Biochemist: The target is an antibiotic biosynthesis monooxygenase from Burkholderiales, possibly just one domain of it: MTPGCTIIGNIHGRPEKREALLALLQTFITPTRQEPGCIEYQFHVSAGDPNHFMFYENWDSREVLAQHLAMPYLQPMIEREHELLARPVHIVHFEMLAPLQAVHPTDAPDGTNRADR

The starting design is a 94-residue minibinder: SELSEEEFRGLMRRVLEIFGRVLLSGDDRGAQKRGSSAAKRRLSIIRAILYVFLSEEELDELSEELEAAKSAKEAKRILERAVRRAERRYRERQ

Predicted complex (target, then binder):
Amino acid sequence: MTPGCTIIGNIHGRPEKREALLALLQTFITPTRQEPGCIEYQFHVSAGDPNHFMFYENWDSREVLAQHLAMPYLQPMIEREHELLARPVHIVHFEMLAPLQAVHPTDAPDGTNRADR
Amino acid sequence: SELSEEEFRGLMRRVLEIFGRVLLSGDDRGAQKRGSSAAKRRLSIIRAILYVFLSEEELDELSEELEAAKSAKEAKRILERAVRRAERRYRERQ
């Protein structure tokens, strides 16, 4: 029984490229949420820096996360990193010490893979 | 959540594609002049994939070797060695 894992994906965009970066990053949301083992995938912007974006991600395992990071649809971000980003992508890893709690007590506890919101 | 051998090989192939494709690009030479190697720009993602198999010490060593590499050929060799280490760790878990 392996607990899930969390990452914080930090993305610092060049100010003059904000619109292009945002458009690209938004393309990742739906396909990522549909991947097997994606528990949660939420896209944020920093309250203090409009060019600092963050993905909050919960995955069933590190193996599932690795398969996500290898997906071909992420390749445009890798290829355009120099064009769009002021700093390299920075991923911070956390181990999930407690499982996600069920949202409603009478619901089935299979919400761990539900990525639609 | 154990990877099959096919899944493992697919991940390692993808790691090599990500690194090799970007490092051989002509645009990467301009990034090196601005005080950051192309290897630094890709390391967070490659490390996150390899973190499944390698220790933080092994990943730090990989990062240092890639930062010191003086050619795409040397960088590719360094990454291929890391992939062979990941393969050993994968097999040890079987």

How does it sit?

Structural biologist: All the structures and binding effects we discuss are computed predictions, not measurements. The binder's first and third helices lie against a helical stretch of the target, from R62 to E81. The third helix also reaches the target's V89, I91 and H93, while the binder's N-terminal loop rests by target E63. Each candidate is made from, and compared with, the best design so far, which I call the reference.

Biochemist: How does binding shift, if at all, with the binder swaps R14Q and S44N?

Structural biologist: R14 hydrogen-bonds to the target's Q75 and A70 backbone, and S44 to its V89 and I91 backbone. Predicted binding shifts sharply downward, with no reliable bound arrangement. Asparagine may fit poorly against the target's strand, but either swap could be responsible.

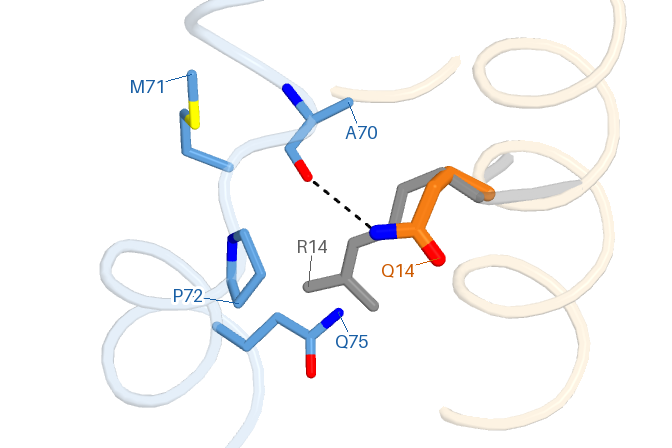
R14Q beside target A70, M71, P72 and Q75, with the old side chain gray, the new one orange and target residues blue. Each close-up shows one of several predicted models, with close polar atoms joined by dashes; a bond that most other predictions lack is treated as absent in the text.

Biochemist: How do R21N and V52K alter recognition?

Structural biologist: R21 forms a salt bridge with target E79, and V52 rests against target R62 and E63. Predicted recognition worsens greatly, and the binder cannot be placed with confidence. Asparagine cannot keep the salt bridge, and a long, positive lysine may sit badly beside the target's R62.

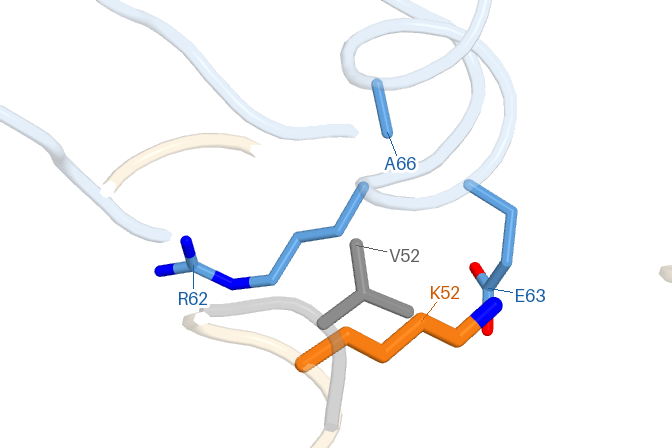
V52K laid onto the earlier design's pose, near target R62, E63 and A66.

Biochemist: Do E7D and L11K make a better or a worse binder?

Structural biologist: E7 only grazes target Q67, whereas L11 nestles against target A66 and Q67. A far worse binder is predicted, with no convincing docking. I suspect the cost of putting a charge where leucine provides nonpolar packing.

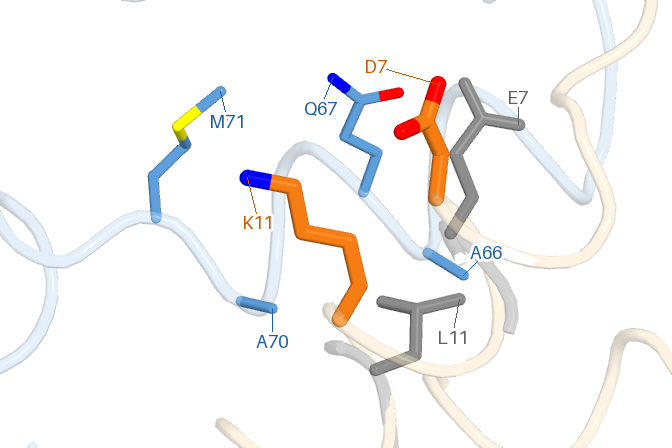
L11K and E7D near target A66, Q67, A70 and M71.

Biochemist: What's the binding outcome of R41F and Y51F?

Structural biologist: R41 skims the target's E81, H82 and P88, and Y51 lies against its R62 and H93. An improvement is predicted, so this becomes the reference. F41 packs against target M77, I78, E81 and V89, while F51 stays on target R62 and adds a backbone hydrogen bond to it. Covering that largely hydrophobic patch with F41 plausibly outweighs the loss of binder S44's hydrogen bonds, though neither swap is tested alone.

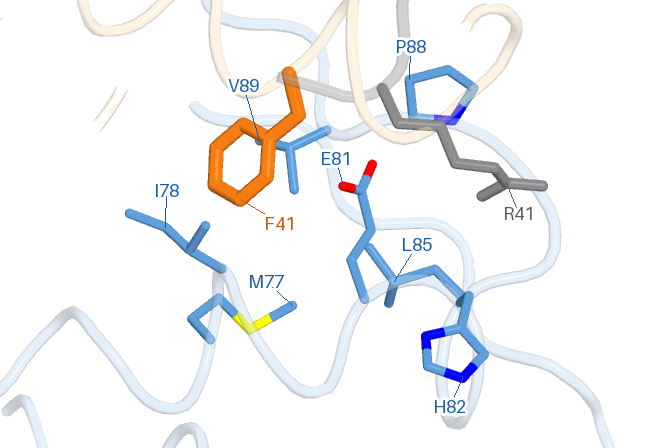
R41F among target M77, I78, E81 and V89.

Biochemist: Are E7L and I49L a gain or a loss?

Structural biologist: E7 brushes target Q67, and I49 sits on target A66. Seemingly a large loss in predicted binding. L7 now leans on Q67 and L49 still meets A66, but the binder's L3 and L11 both lose Q67. The new leucine at 7 may displace its neighbours.

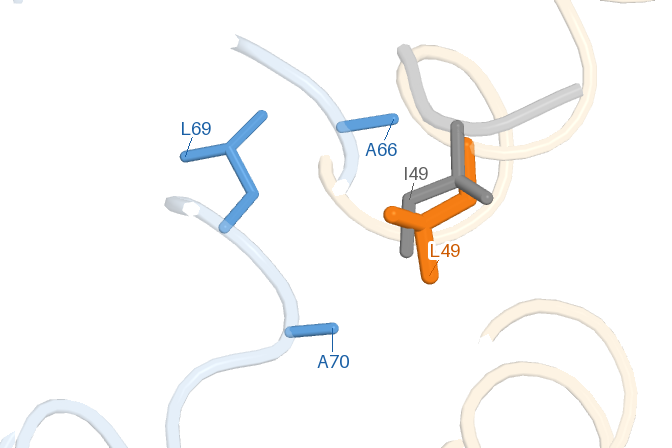
I49L beside target A66, L69 and A70.

Biochemist: Which way does binding shift when E7L comes with L11H?

Structural biologist: E7 hardly reaches target Q67, while L11 covers both it and target A66. Computed binding shifts far downward, and no dependable complex emerges. A polar histidine ring is probably a poor substitute for leucine, although E7L also features in the previous loss.

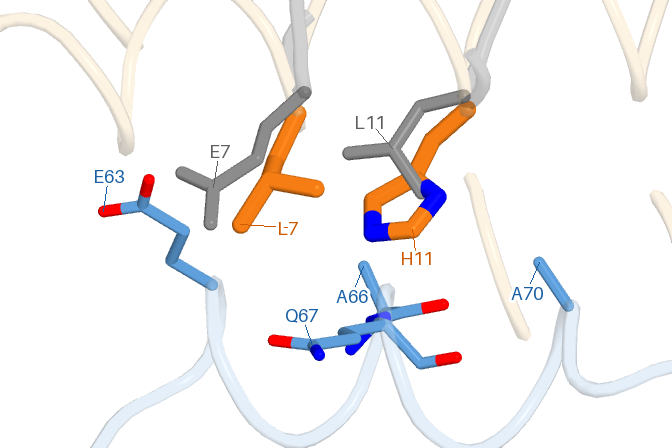
L11H and E7L near target E63, A66, Q67 and A70.

Biochemist: What do S37E and V52A do to recognition?

Structural biologist: S37 lightly contacts the target's E81 and P88, and V52 presses on its R62 and E63. Predicted recognition improves, and both swaps join the reference. E37 remains peripheral, and A52 keeps valine's partners. The binder's S1 and E2 backbone now hydrogen-bond to target E63, and I49 reaches target L69. The smaller alanine may let this end of the binder settle closer.

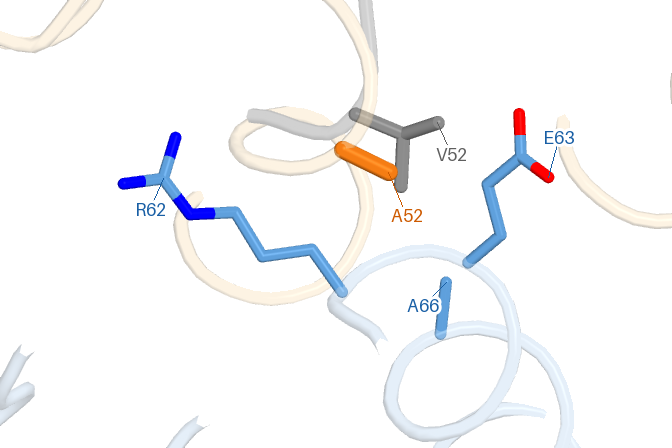
V52A beside target R62, E63 and A66.

Biochemist: Is the candidate with S1Q and A52K better or worse?

Structural biologist: S1 hydrogen-bonds to target E63, and A52 tucks against target R62 and E63. It is predicted to be much worse. Q1 scarcely meets E63, K52 loses R62, and the backbone hydrogen bonds from binder E2 and F51 disappear. Lysine here has now accompanied two large losses, suggesting that space is tight.

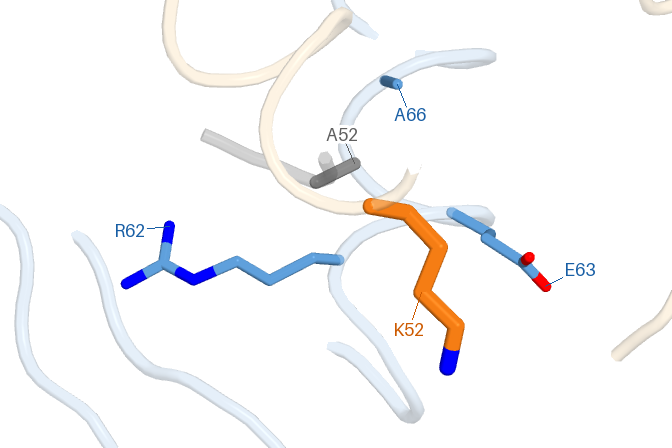
A52K beside target R62, E63 and A66.

Biochemist: What comes of I18E and I49M?

Structural biologist: I18 now just grazes the target's I78, and I49 contacts its A66 and L69. No meaningful shift is predicted, so the reference stays. E18 hydrogen-bonds to target Q75, and M49 extends its packing to target A70. However, binder R14 loses Q75 and binder R42 loses its salt bridge to target E81, so gains and losses may cancel.

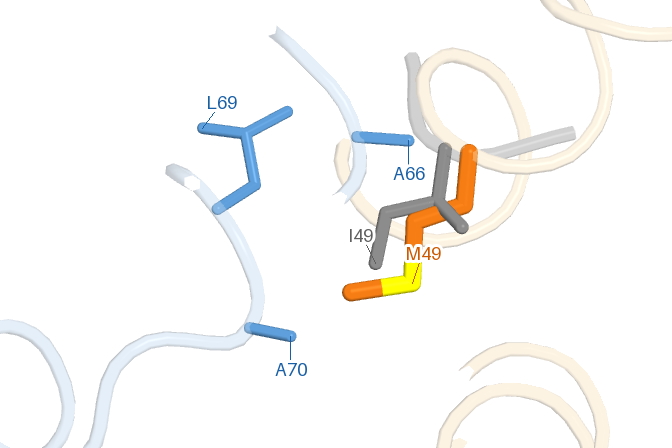
I49M beside target A66, L69 and A70.

Biochemist: Would you call A38G with K40E a gain or a loss?

Structural biologist: A38 is at the fringe of target E81, and K40 lies on target P88. Seemingly a wash in the predictions, and neither is kept. G38 and E40 retain those contacts, though binder F51 loses its backbone hydrogen bond. Packing against proline probably uses the side chain's carbon stem more than its charge.

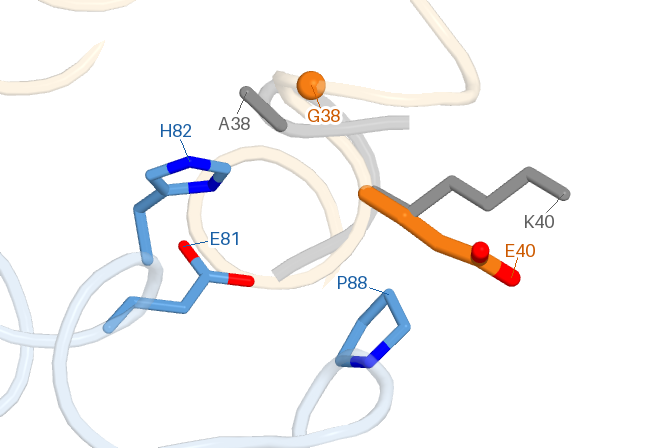
K40E and A38G near target E81, H82 and P88.

Biochemist: Does binding shift with K40I and A52Q?

Structural biologist: K40 rests on the target's P88, and A52 on its R62 and E63. Modelled binding drops steeply. I40 still meets P88, but Q52 keeps only E63, and the binder's first three residues lose their hold on that glutamate. Again, a longer side chain at 52 seems to push the N-terminal loop away.

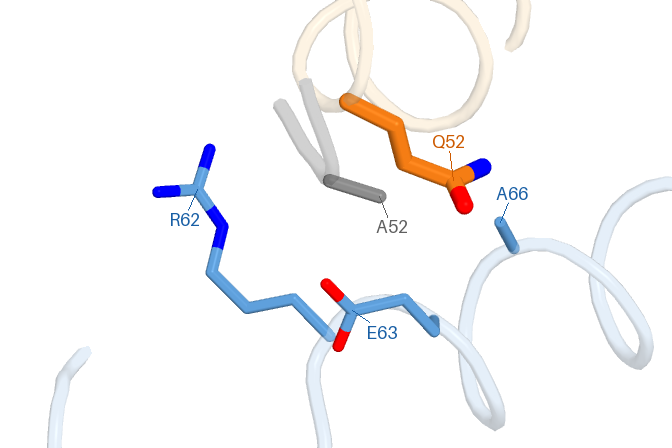
A52Q beside target R62, E63 and A66.

Biochemist: How is recognition affected by F41W and F51Q?

Structural biologist: F41 covers the target's M77, I78, E81 and V89, and F51 its R62 and H93. Predicted recognition is essentially unchanged, and the reference stands. W41 keeps E81 but otherwise moves to target H82, L85, R87 and P88. Q51 keeps both partners and hydrogen-bonds to H93. These new contacts may compensate for leaving the hydrophobic patch.

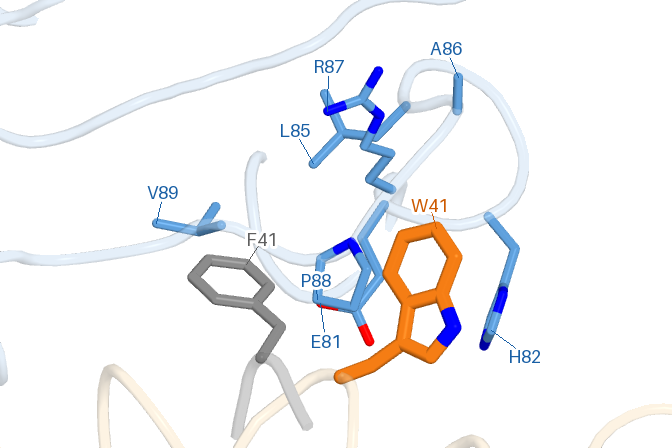
F41W among target E81, H82, L85, R87 and P88.

Biochemist: Do L3Y and I18W give a better binder or a worse one?

Structural biologist: L3 lies against the target's E63 and Q67, and I18 only brushes its I78. A far worse one, by prediction. Y3 adds a hydrogen bond to Q67, and W18 spreads over target A70, Q75 and I78. Yet the binder's S1 and E2 lose their bonds to E63, and its R14 loses Q75. The bulky rings may disturb the binder's seating.

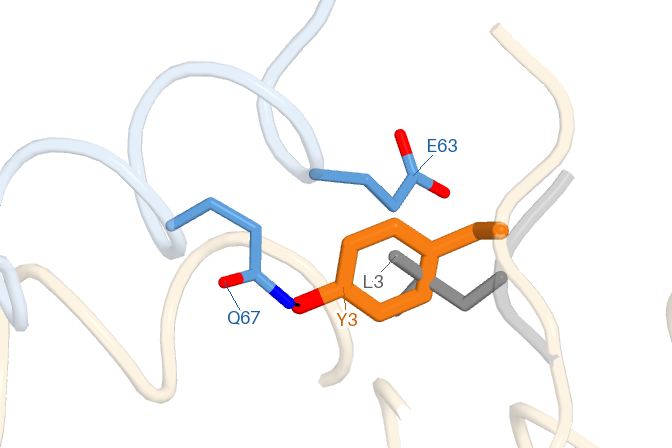
L3Y beside target E63 and Q67.

Biochemist: What's the outcome of E2R and L11Y?

Structural biologist: E2's backbone bonds to target E63, and L11 sits against target A66 and Q67. A large reduction in binding is predicted, with no trustworthy placement. Lysine, histidine and tyrosine at 11 all share this result, which suggests that leucine fits closely, although each comes with a second swap.

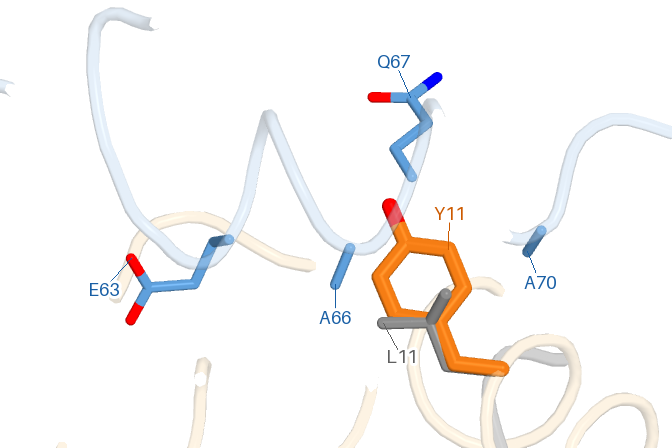
L11Y near target E63, A66, Q67 and A70.

Biochemist: Do F51R and F53N amount to a gain or a loss?

Structural biologist: F51 contacts the target's R62 and H93, while F53 skims its E63. Seemingly a heavy loss in computed binding. R51 keeps its partners and hydrogen-bonds to H93, while N53 makes no lasting contact. Binder L11 loses target Q67, and binder R42 loses its salt bridge. Arginine may be repelled by R62, or F53 may support the binder's own fold; the contacts don't settle it.

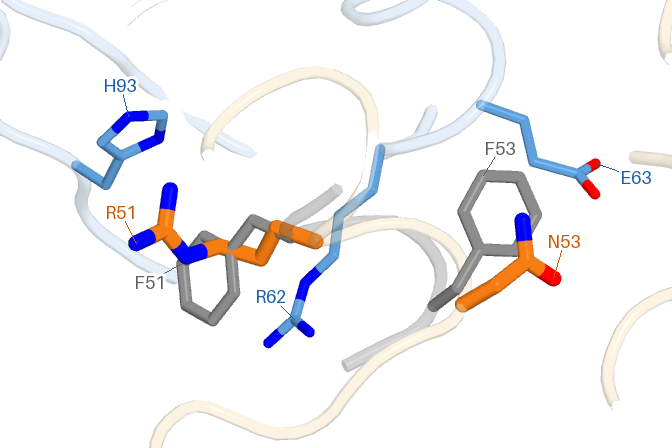
F51R and F53N near target R62, E63 and H93.

Biochemist: How does binding move with S1M and I49F?

Structural biologist: S1 bonds to the target's E63, and I49 fits against its A66 and L69. Predicted binding moves downward. M1 has no stable partner, and binder E2's backbone bond goes too. F49 trades A66 for target A70, perhaps because the rigid ring cannot occupy isoleucine's space.

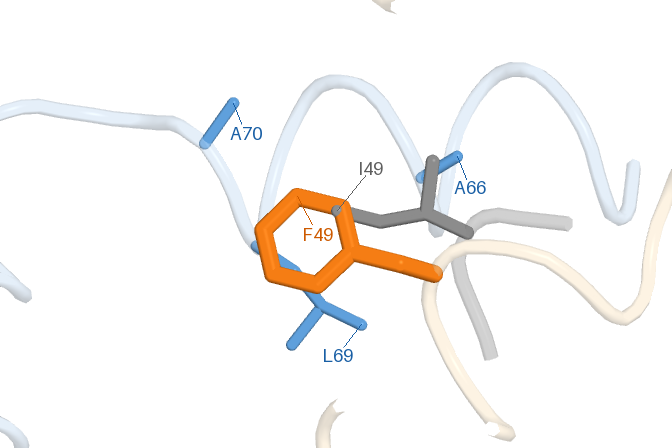
I49F beside target A66, L69 and A70.

Biochemist: How do L3F and F51Y change recognition?

Structural biologist: L3 touches the target's E63 and Q67, and F51 its R62 and H93. Modelled recognition worsens greatly. Both new rings keep those partners, but the backbone bond from 51 to R62 disappears, as do the bonds from binder S1 and E2 to E63. Both aromatic swaps at 3 coincide with losing those E63 bonds, hinting at crowding, though the restored tyrosine may contribute.

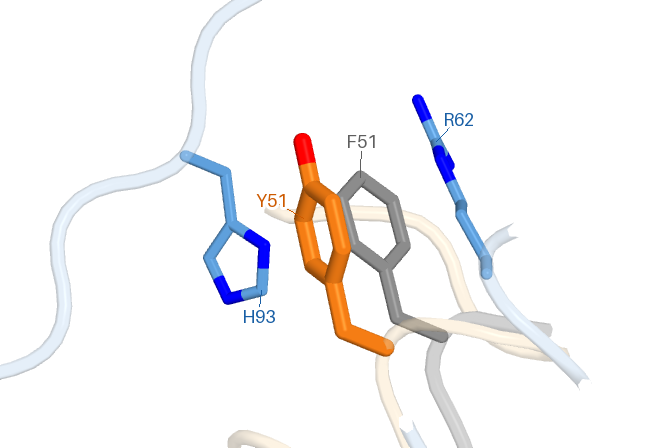
F51Y beside target R62 and H93.

Biochemist: Is the binder better or worse with E37D and F53E?

Structural biologist: E37 has only glancing contact with the target's E81 and P88, as does F53 with its E63. It is expected to bind far worse. D37 stays marginal, E53 finds no steady partner, and binder S1 and E2 again let go of E63. A new negative charge near that target glutamate is a plausible cause.

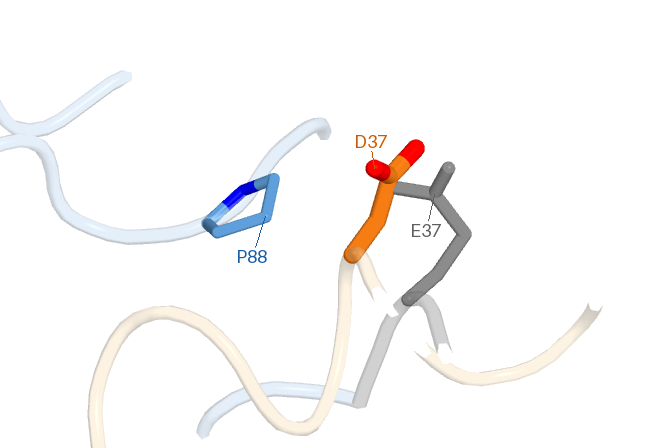
E37D near target P88.

Biochemist: What's the binding outcome of R14F and A48S?

Structural biologist: R14 lies on target A70 and hydrogen-bonds to its backbone and to target Q75, while A48 hardly meets target L69 and H93. An improvement is predicted, and this becomes the reference. F14 keeps the A70 packing without those bonds, and S48 hydrogen-bonds to H93. Binder E2 and E7 gain bonds to target S61 and Q67 respectively, although E2 also nears the like-charged E63. Packing may suffice at 14 while serine adds a polar contact with little bulk, but their effects can't be separated.

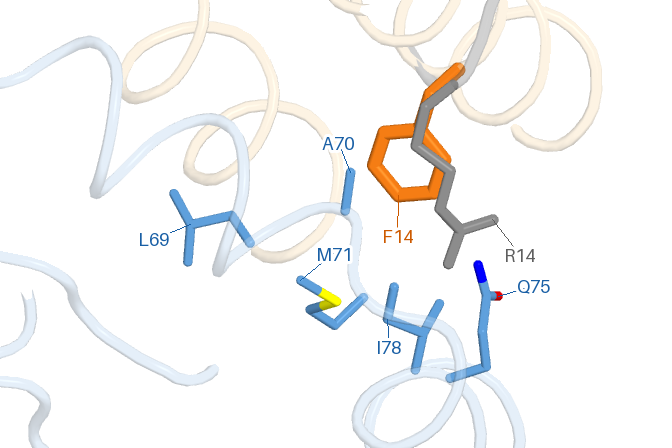
R14F near target L69, A70, M71, Q75 and I78.

Biochemist: Which design is best overall?

Structural biologist: That last candidate, which carries R14F, S37E, R41F, A48S, Y51F and V52A. Its interface is confidently modelled, and it is predicted to bind far better than the start: SELSEEEFRGLMRFVLEIFGRVLLSGDDRGAQKRGSEAAKFRLSIIRSILFAFLSEEELDELSEELEAAKSAKEAKRILERAVRRAERRYRERQ

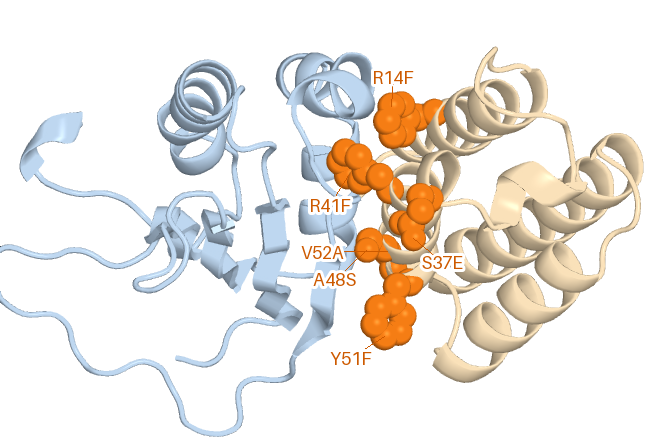
The final complex, with the target pale blue, the binder pale orange and side chains that differ from the start as orange spheres.

Biochemist: So what does this target want from a binder?

Structural biologist: The swaps come in pairs, so single-position preferences are inferences. The predictions favor nonpolar packing along the target's helices: binder L11 on A66 and Q67, F14 on A70, I49 on A66 and L69, and F41 on the patch formed by M77, I78 and V89. Beside that patch, binder I45 meets target I78 and binder R42 pairs with target E81.

Around the target's R62 and E63, they favor a close fit, with alanine at binder position 52, phenylalanine at 51 and 53, and an N-terminal loop whose S1 and E2 backbone hydrogen-bond to E63. A small hydroxyl at 48 appears to suit target H93.

They disfavor charged or polar replacements for binder L11, long side chains at 52, aromatic rings at 3 or 49, and polar or acidic residues at 53. Extra bulk that makes new contacts seems a poor trade when it loosens the binder's hold on target E63.